Client: The target is a DUF86 domain-containing protein from Methanocorpusculum: MKSEYIYLDHMLQRCEKIRKITSSVKKEAFFLDEDKLDLVVHSLEIIGEATTHISKEFKKEHDEIPWQEIKDFRNVMFHQYFRIDPEVVWTVANTDIEDLYVFLIRILNKDEI

The starting design is a 74-residue minibinder: SEEERRRRNAELLRALLEIAREIAEERRRSGGARAARREHFSSFLIGAISLILAASGRPHTDEEIRAELERALQ

How does it sit?

Consultant: Its third helix supplies the core. Binder F44 nestles among target P66, E69, I70, F73, V92, D96 and I97, while A48, L51 and I52 cover the hydrophobic patch around target F73 and V76. Binder S43 hydrogen-bonds to target T95 and D96. The first helix lies alongside, and the second forms salt bridges through R37 and R38.

These structures and all the outcomes come from prediction, with no binding measured. Residues we mention from 63 upward are the target's; lower numbers are the binder's.

Client: The first round is R38→D + S42→D + L51→F + D62→E. R38 pairs with target E69, L51 rests on F73, V76, I84 and V88, and the other two only graze the surface.

Consultant: Computed binding goes down sharply, with no reliable placement. The new aspartates may repel E69, and phenylalanine may crowd the patch, but neither effect is isolated.

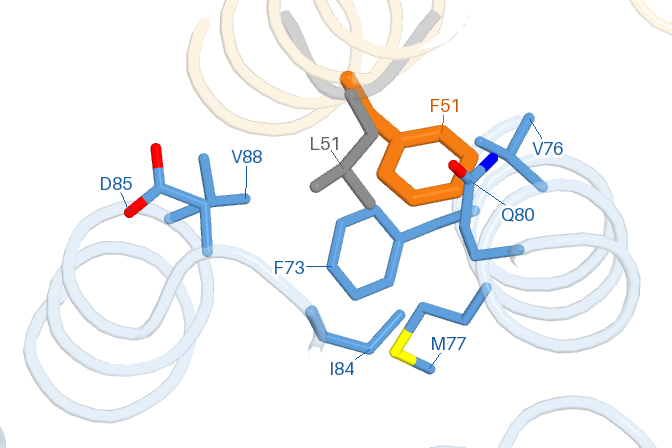
L51→F overlaid on the earlier pose near target F73, V76 and V88, with the old side chain gray, the new orange and target residues blue. These views use one predicted model apiece and draw its polar contacts as dashes; the discussion ignores those that don't recur across predictions.

Client: What about L16→R + S43→Y + F44→V + L51→H? L16 lies against target D72, and the rest make the core contacts you describe.

Consultant: It is a far poorer predicted binder and finds no convincing position. Shrinking F44 probably leaves its pocket underfilled, while histidine brings polarity to a greasy surface.

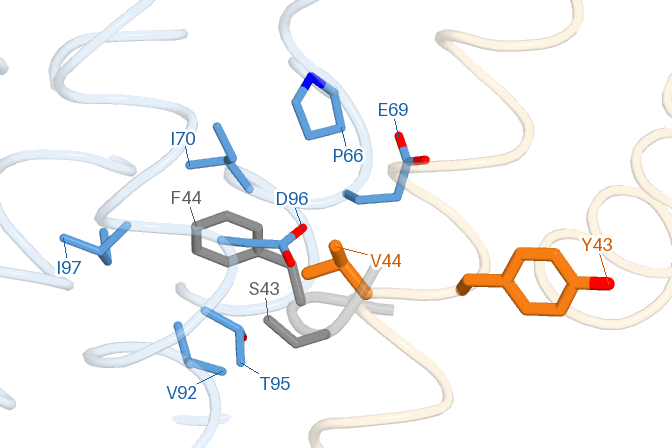
F44→V + S43→Y overlaid on the earlier pose, with target P66, I70, V92 and D96.

Client: And L12→V + S42→A + A48→Y + D62→Q? L12 touches target V76, A48 meets F73 and V76, and S42 and D62 are peripheral.

Consultant: Computed binding drops steeply, and the docking becomes uncertain. A plausible cause is tyrosine demanding room where only a methyl group sits.

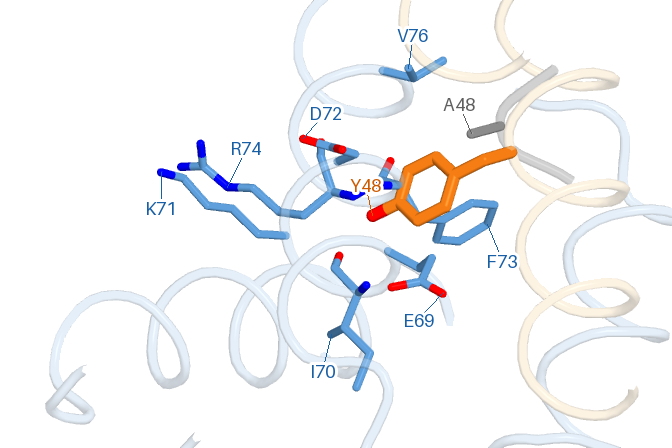
A48→Y overlaid on the earlier pose, beside target D72, F73 and V76.

Client: What does L51→V do alone, given leucine's contacts with target F73, V76, I84 and V88?

Consultant: Computed binding goes down. Valine keeps V76 and picks up Q80 but loses the others, suggesting that this position needs reach.

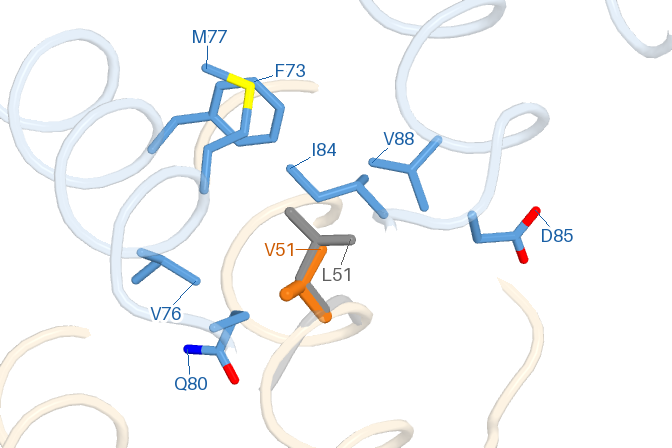
L51→V among target F73, V76, Q80, I84 and V88.

Client: Next is R8→Y + L12→V + S43→K + F44→Y. R8 leans on target H79 and L12 on V76; S43 and F44 both engage V92 and D96.

Consultant: This is a much poorer predicted binder, lacking a dependable pose. Lysine may not reproduce serine's short hydrogen bonds, and tyrosine's hydroxyl may be awkward to bury.

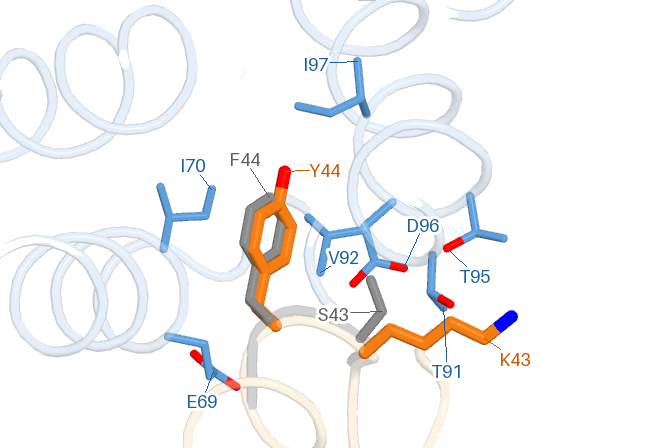
F44→Y + S43→K near target I70, V92, T95 and D96.

Client: How about R8→V + R37→D + R38→N + F44→Y? The arginines contact target H79, D63 and E69, respectively, and F44 fills its pocket.

Consultant: Computed binding falls a long way, with no trustworthy complex. F44→Y is again a suspect, but removing two positive charges facing acidic residues could also account for it.

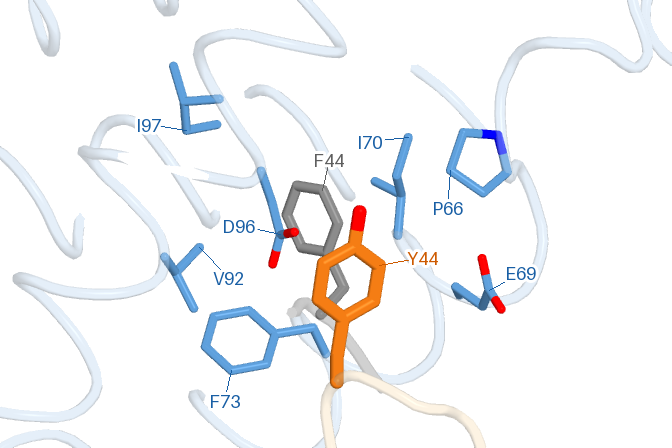
F44→Y among target P66, I70, F73 and I97.

Client: Take I52→M. The isoleucine sits against target V76.

Consultant: It is a poorer predicted binder. Methionine still touches V76, so the contacts don't explain the loss.

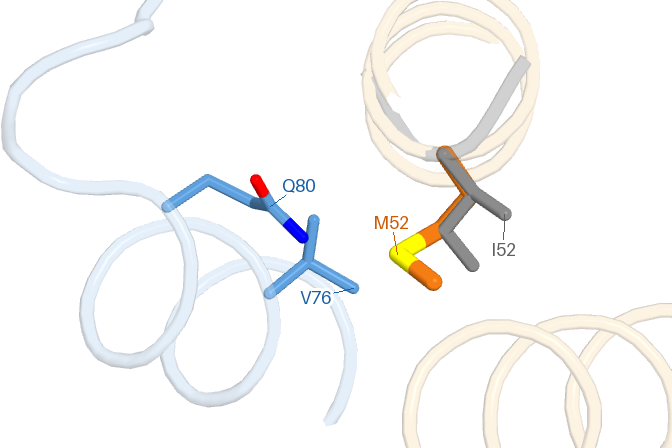
I52→M beside target V76 and Q80.

Client: And S50→R? This third-helix serine just brushes target V88.

Consultant: Computed binding goes up, and this becomes the parent, the design that further mutations build on. Arginine lies across V88 and forms a salt bridge with E87. Its long stem and charged tip seem well suited to a hydrophobic patch with an acidic rim.

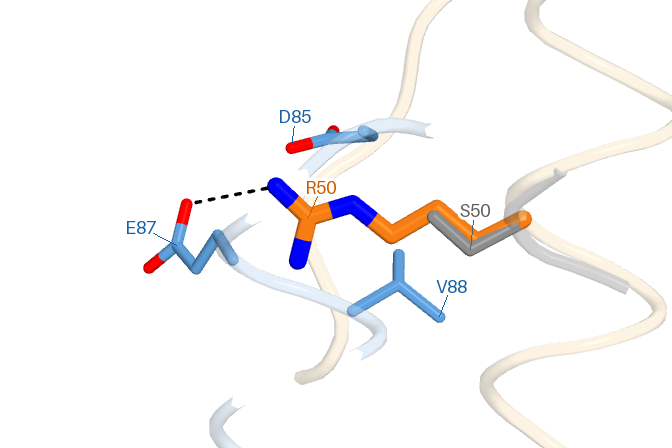
S50→R with target D85, E87 and V88.

Client: Now R8→A + S43→R + G47→H + L51→I. R8 meets target H79, S43 bonds to T95 and D96, G47 skims F73 and V88, and L51 covers the patch.

Consultant: The result is a far poorer predicted binder with no settled placement. Large side chains at 43 and 47 may hold the third helix off the target.

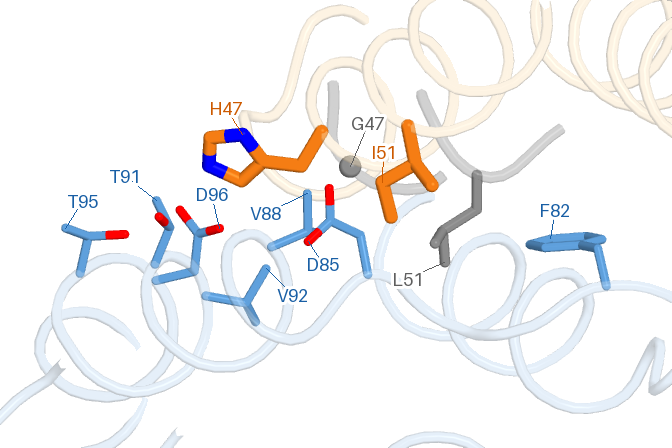
L51→I + G47→H near target D85, V88, T91 and V92.

Client: What of L12→M + A35→R + S43→T + L51→M? L12 and L51 share target V76, S43 bonds to T95 and D96, and A35 has no lasting contact.

Consultant: It is a better predicted binder, and all four mutations carry forward. M51 reaches target M77 while holding F73, V76 and V88. T43 keeps hydrogen bonds to T95 and D96 and adds T91, M12 adds H79, and R35 stays unengaged. Binder N9 also gains a hydrogen bond to Q80. Fuller packing probably helps, though no single mutation can take the credit.

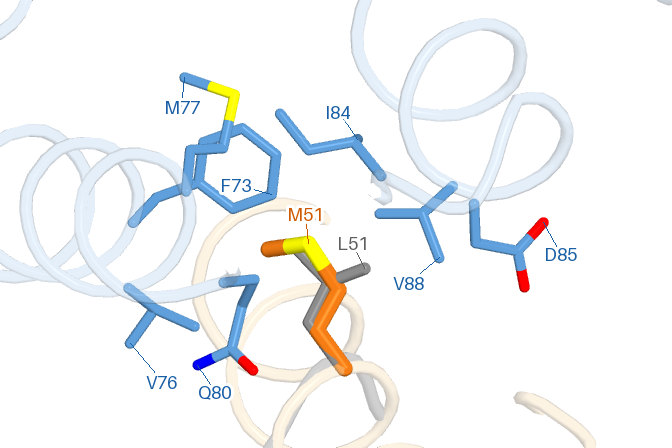
L51→M among target F73, V76, M77 and V88.

Client: Then R8→F + N9→I + I52→V + H60→M? The first three touch target H79, Q80 and V76, respectively; H60, in a loop, has no regular partner.

Consultant: Computed binding rises, making this the parent. F8 spans target H79, Y81 and F82, and I9, V52 and M12 also gather on F82. M51 adds I84 and D85, while M60 stays free. Enclosing the target's aromatic loop plausibly outweighs losing the Q80 hydrogen bond and a little packing elsewhere.

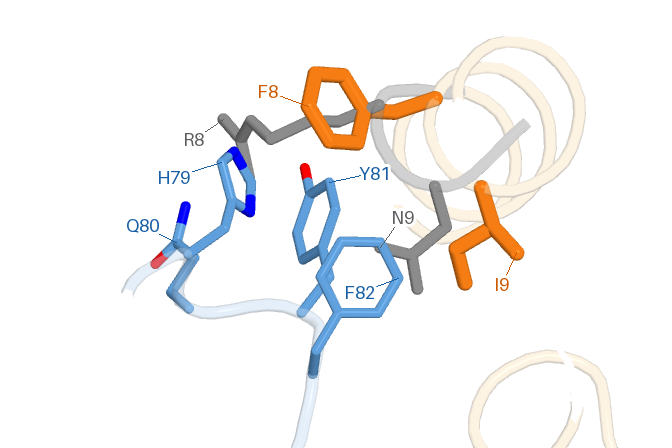
R8→F + N9→I against target H79, Q80, Y81 and F82.

Client: Consider S42→K + F44→I + L45→V + M51→Q. S42 now hydrogen-bonds to target E69, which F44 and L45 also touch, and M51 spans the patch.

Consultant: Computed binding goes down heavily, and no pose is credible. Smaller side chains at 44 and 45 and a polar amide at 51 likely weaken the hydrophobic core.

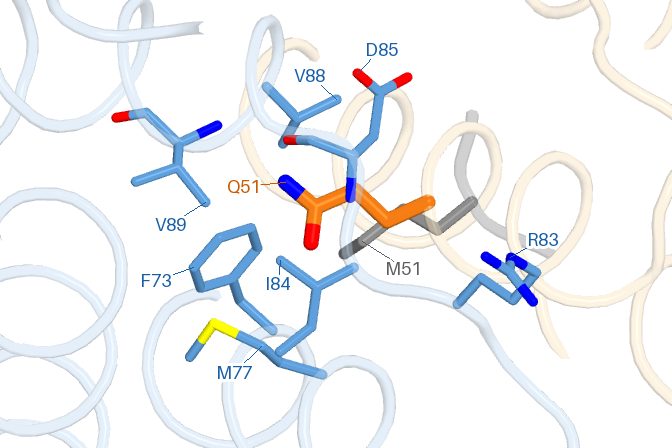
M51→Q overlaid on the earlier pose, near target F73, M77, I84 and V88.

Client: What about R5→I + F8→H + I9→D + S42→A? The first three cover the target loop around Y81 and F82, and S42 bonds to E69.

Consultant: That makes a much poorer predicted binder, with its position unresolved. Polar replacements probably spoil the greasy cover over F82, and alanine lacks serine's hydroxyl.

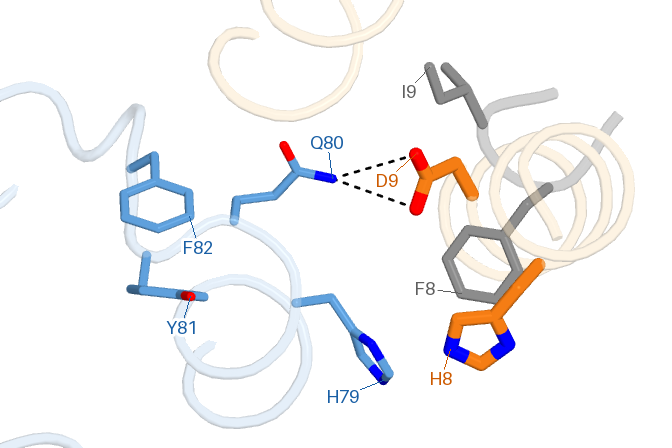
F8→H + I9→D beside target H79, Y81 and F82.

Client: And E4→K + L16→R + R37→E + A48→G? E4 grazes target Y81, L16 meets D72, R37 holds D63, and A48 faces F73 and V76.

Consultant: Computed binding plunges, leaving no reliable arrangement. Glutamate may repel D63, and glycine both removes packing and tends to loosen a helix.

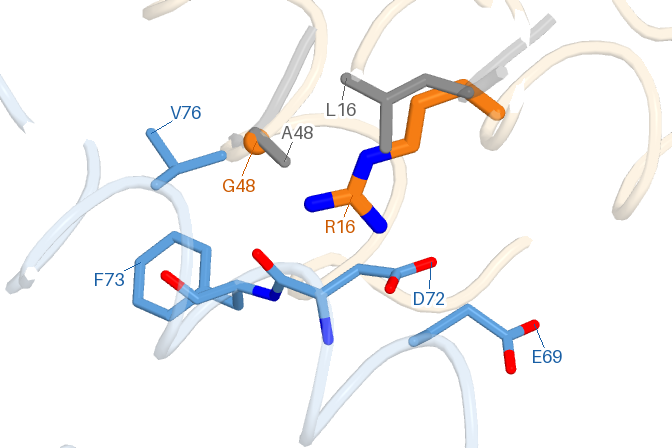
L16→R + A48→G with target E69, D72, F73 and V76.

Client: Next, E4→G + L45→M + G47→S + A48→T. E4 and G47 make only glancing contact, L45 rests on target E69, and A48 on F73 and V76.

Consultant: It is a far poorer predicted binder, though it still docks. M45 and T48 keep those partners and S47 presses on F73, but F44 loses P66, R50 loses V88 and M12 loses F82. Despite some new contacts elsewhere, extra bulk at 47 and 48 may disturb the helix's seating.

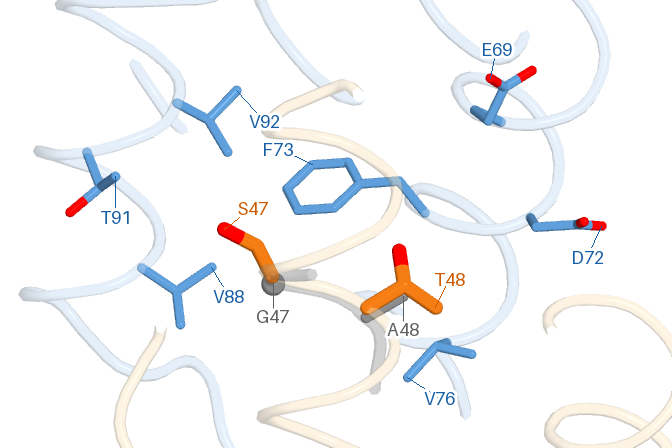
A48→T + G47→S near target F73, V76 and V88.

Client: How does R5→Q + I19→A + I23→N + A48→T fare? The old residues touch target Y81, Q68, E69 and the F73 patch, in that order.

Consultant: Computed binding goes down. Q5 and T48 retain their partners, but A19 lets go of Q68 and N23 hardly reaches E69. Binder S42 and T43 each lose a hydrogen bond too. Thinner first-helix packing may contribute, as may threonine's bulk.

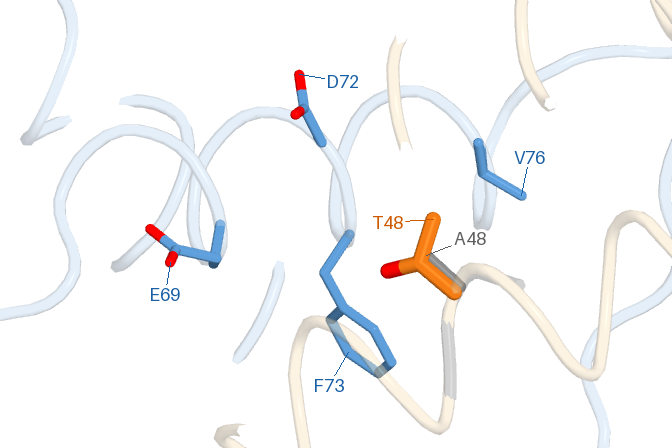
A48→T facing target F73 and V76.

Client: What about I19→T alone, where isoleucine lies on target Q68?

Consultant: Computed binding is about level, so the parent stays. Threonine keeps Q68 and hydrogen-bonds to D72, while binder T43 loses some packing on D96. An exposed hydrogen bond competes with water, which may limit its value.

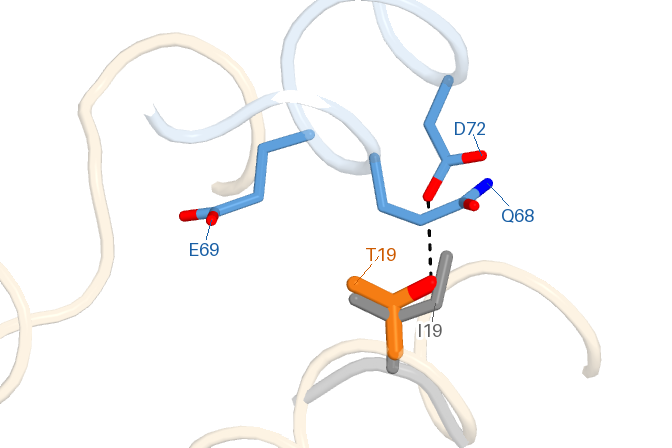
I19→T with target Q68, E69 and D72.

Client: And L16→F + R37→K + L45→I + R50→Q? The first three contact target D72, D63 and E69, respectively, and R50 now pairs with both D85 and E87.

Consultant: This is a much poorer predicted binder. Q50 keeps V88 but loses the salt bridges, and K37 disengages from D63. F16 adds V76 as M12 loses it, and I45 stays on E69. The missing charge at 50 is a likely contributor, given what S50→R does alone.

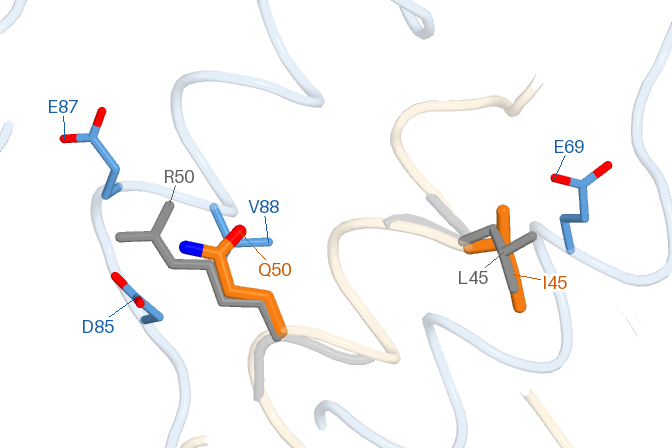
R50→Q + L45→I with target E69, D85, E87 and V88.

Client: What does F41→Y do? That loop residue has no persistent contact with the target.

Consultant: Predicted binding is essentially unchanged, and the mutation is not kept. Tyrosine finds no partner either.

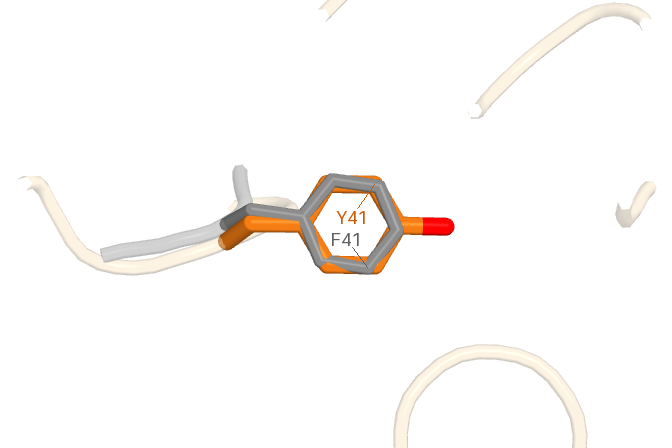
F41→Y, with no target residue near enough to draw.

Client: Which design comes out best overall?

Consultant: The parent carrying R8→F + N9→I + L12→M + A35→R + S43→T + S50→R + L51→M + I52→V + H60→M. It is a far better predicted binder than the start, with a confidently modelled interface: SEEERRRFIAEMLRALLEIAREIAEERRRSGGARRARREHFSTFLIGAIRMVLAASGRPMTDEEIRAELERALQ

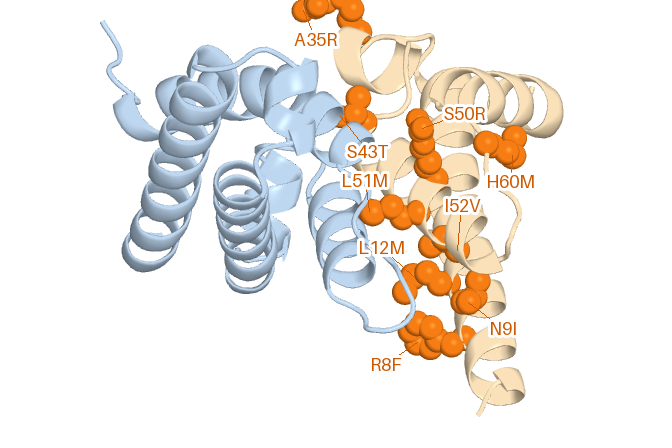
The final complex, with the target pale blue, the binder pale orange and side chains that differ from the start as orange spheres.

Client: So what does this target want from a binder?

Consultant: The predictions favor a closely fitted hydrophobic core: phenylalanine at 44, small residues at 47 and 48, and a long nonpolar side chain at 51 reaching target F73, M77 and V88. Beside it, they favor a small hydroxyl residue at 43 for T95 and D96, and hydrophobic residues at 8, 9, 12 and 52 around F82. Arginine suits the acidic rim, most clearly at 50 near D85 and E87, and probably at 37 near D63.

They disfavor valine at 51 and methionine at 52. The other warnings rest on combined mutations and are less certain: avoid replacing F44, crowding 43, 47 or 48, putting polar groups against the hydrophobic patches, or facing the target's acids with more negative charge.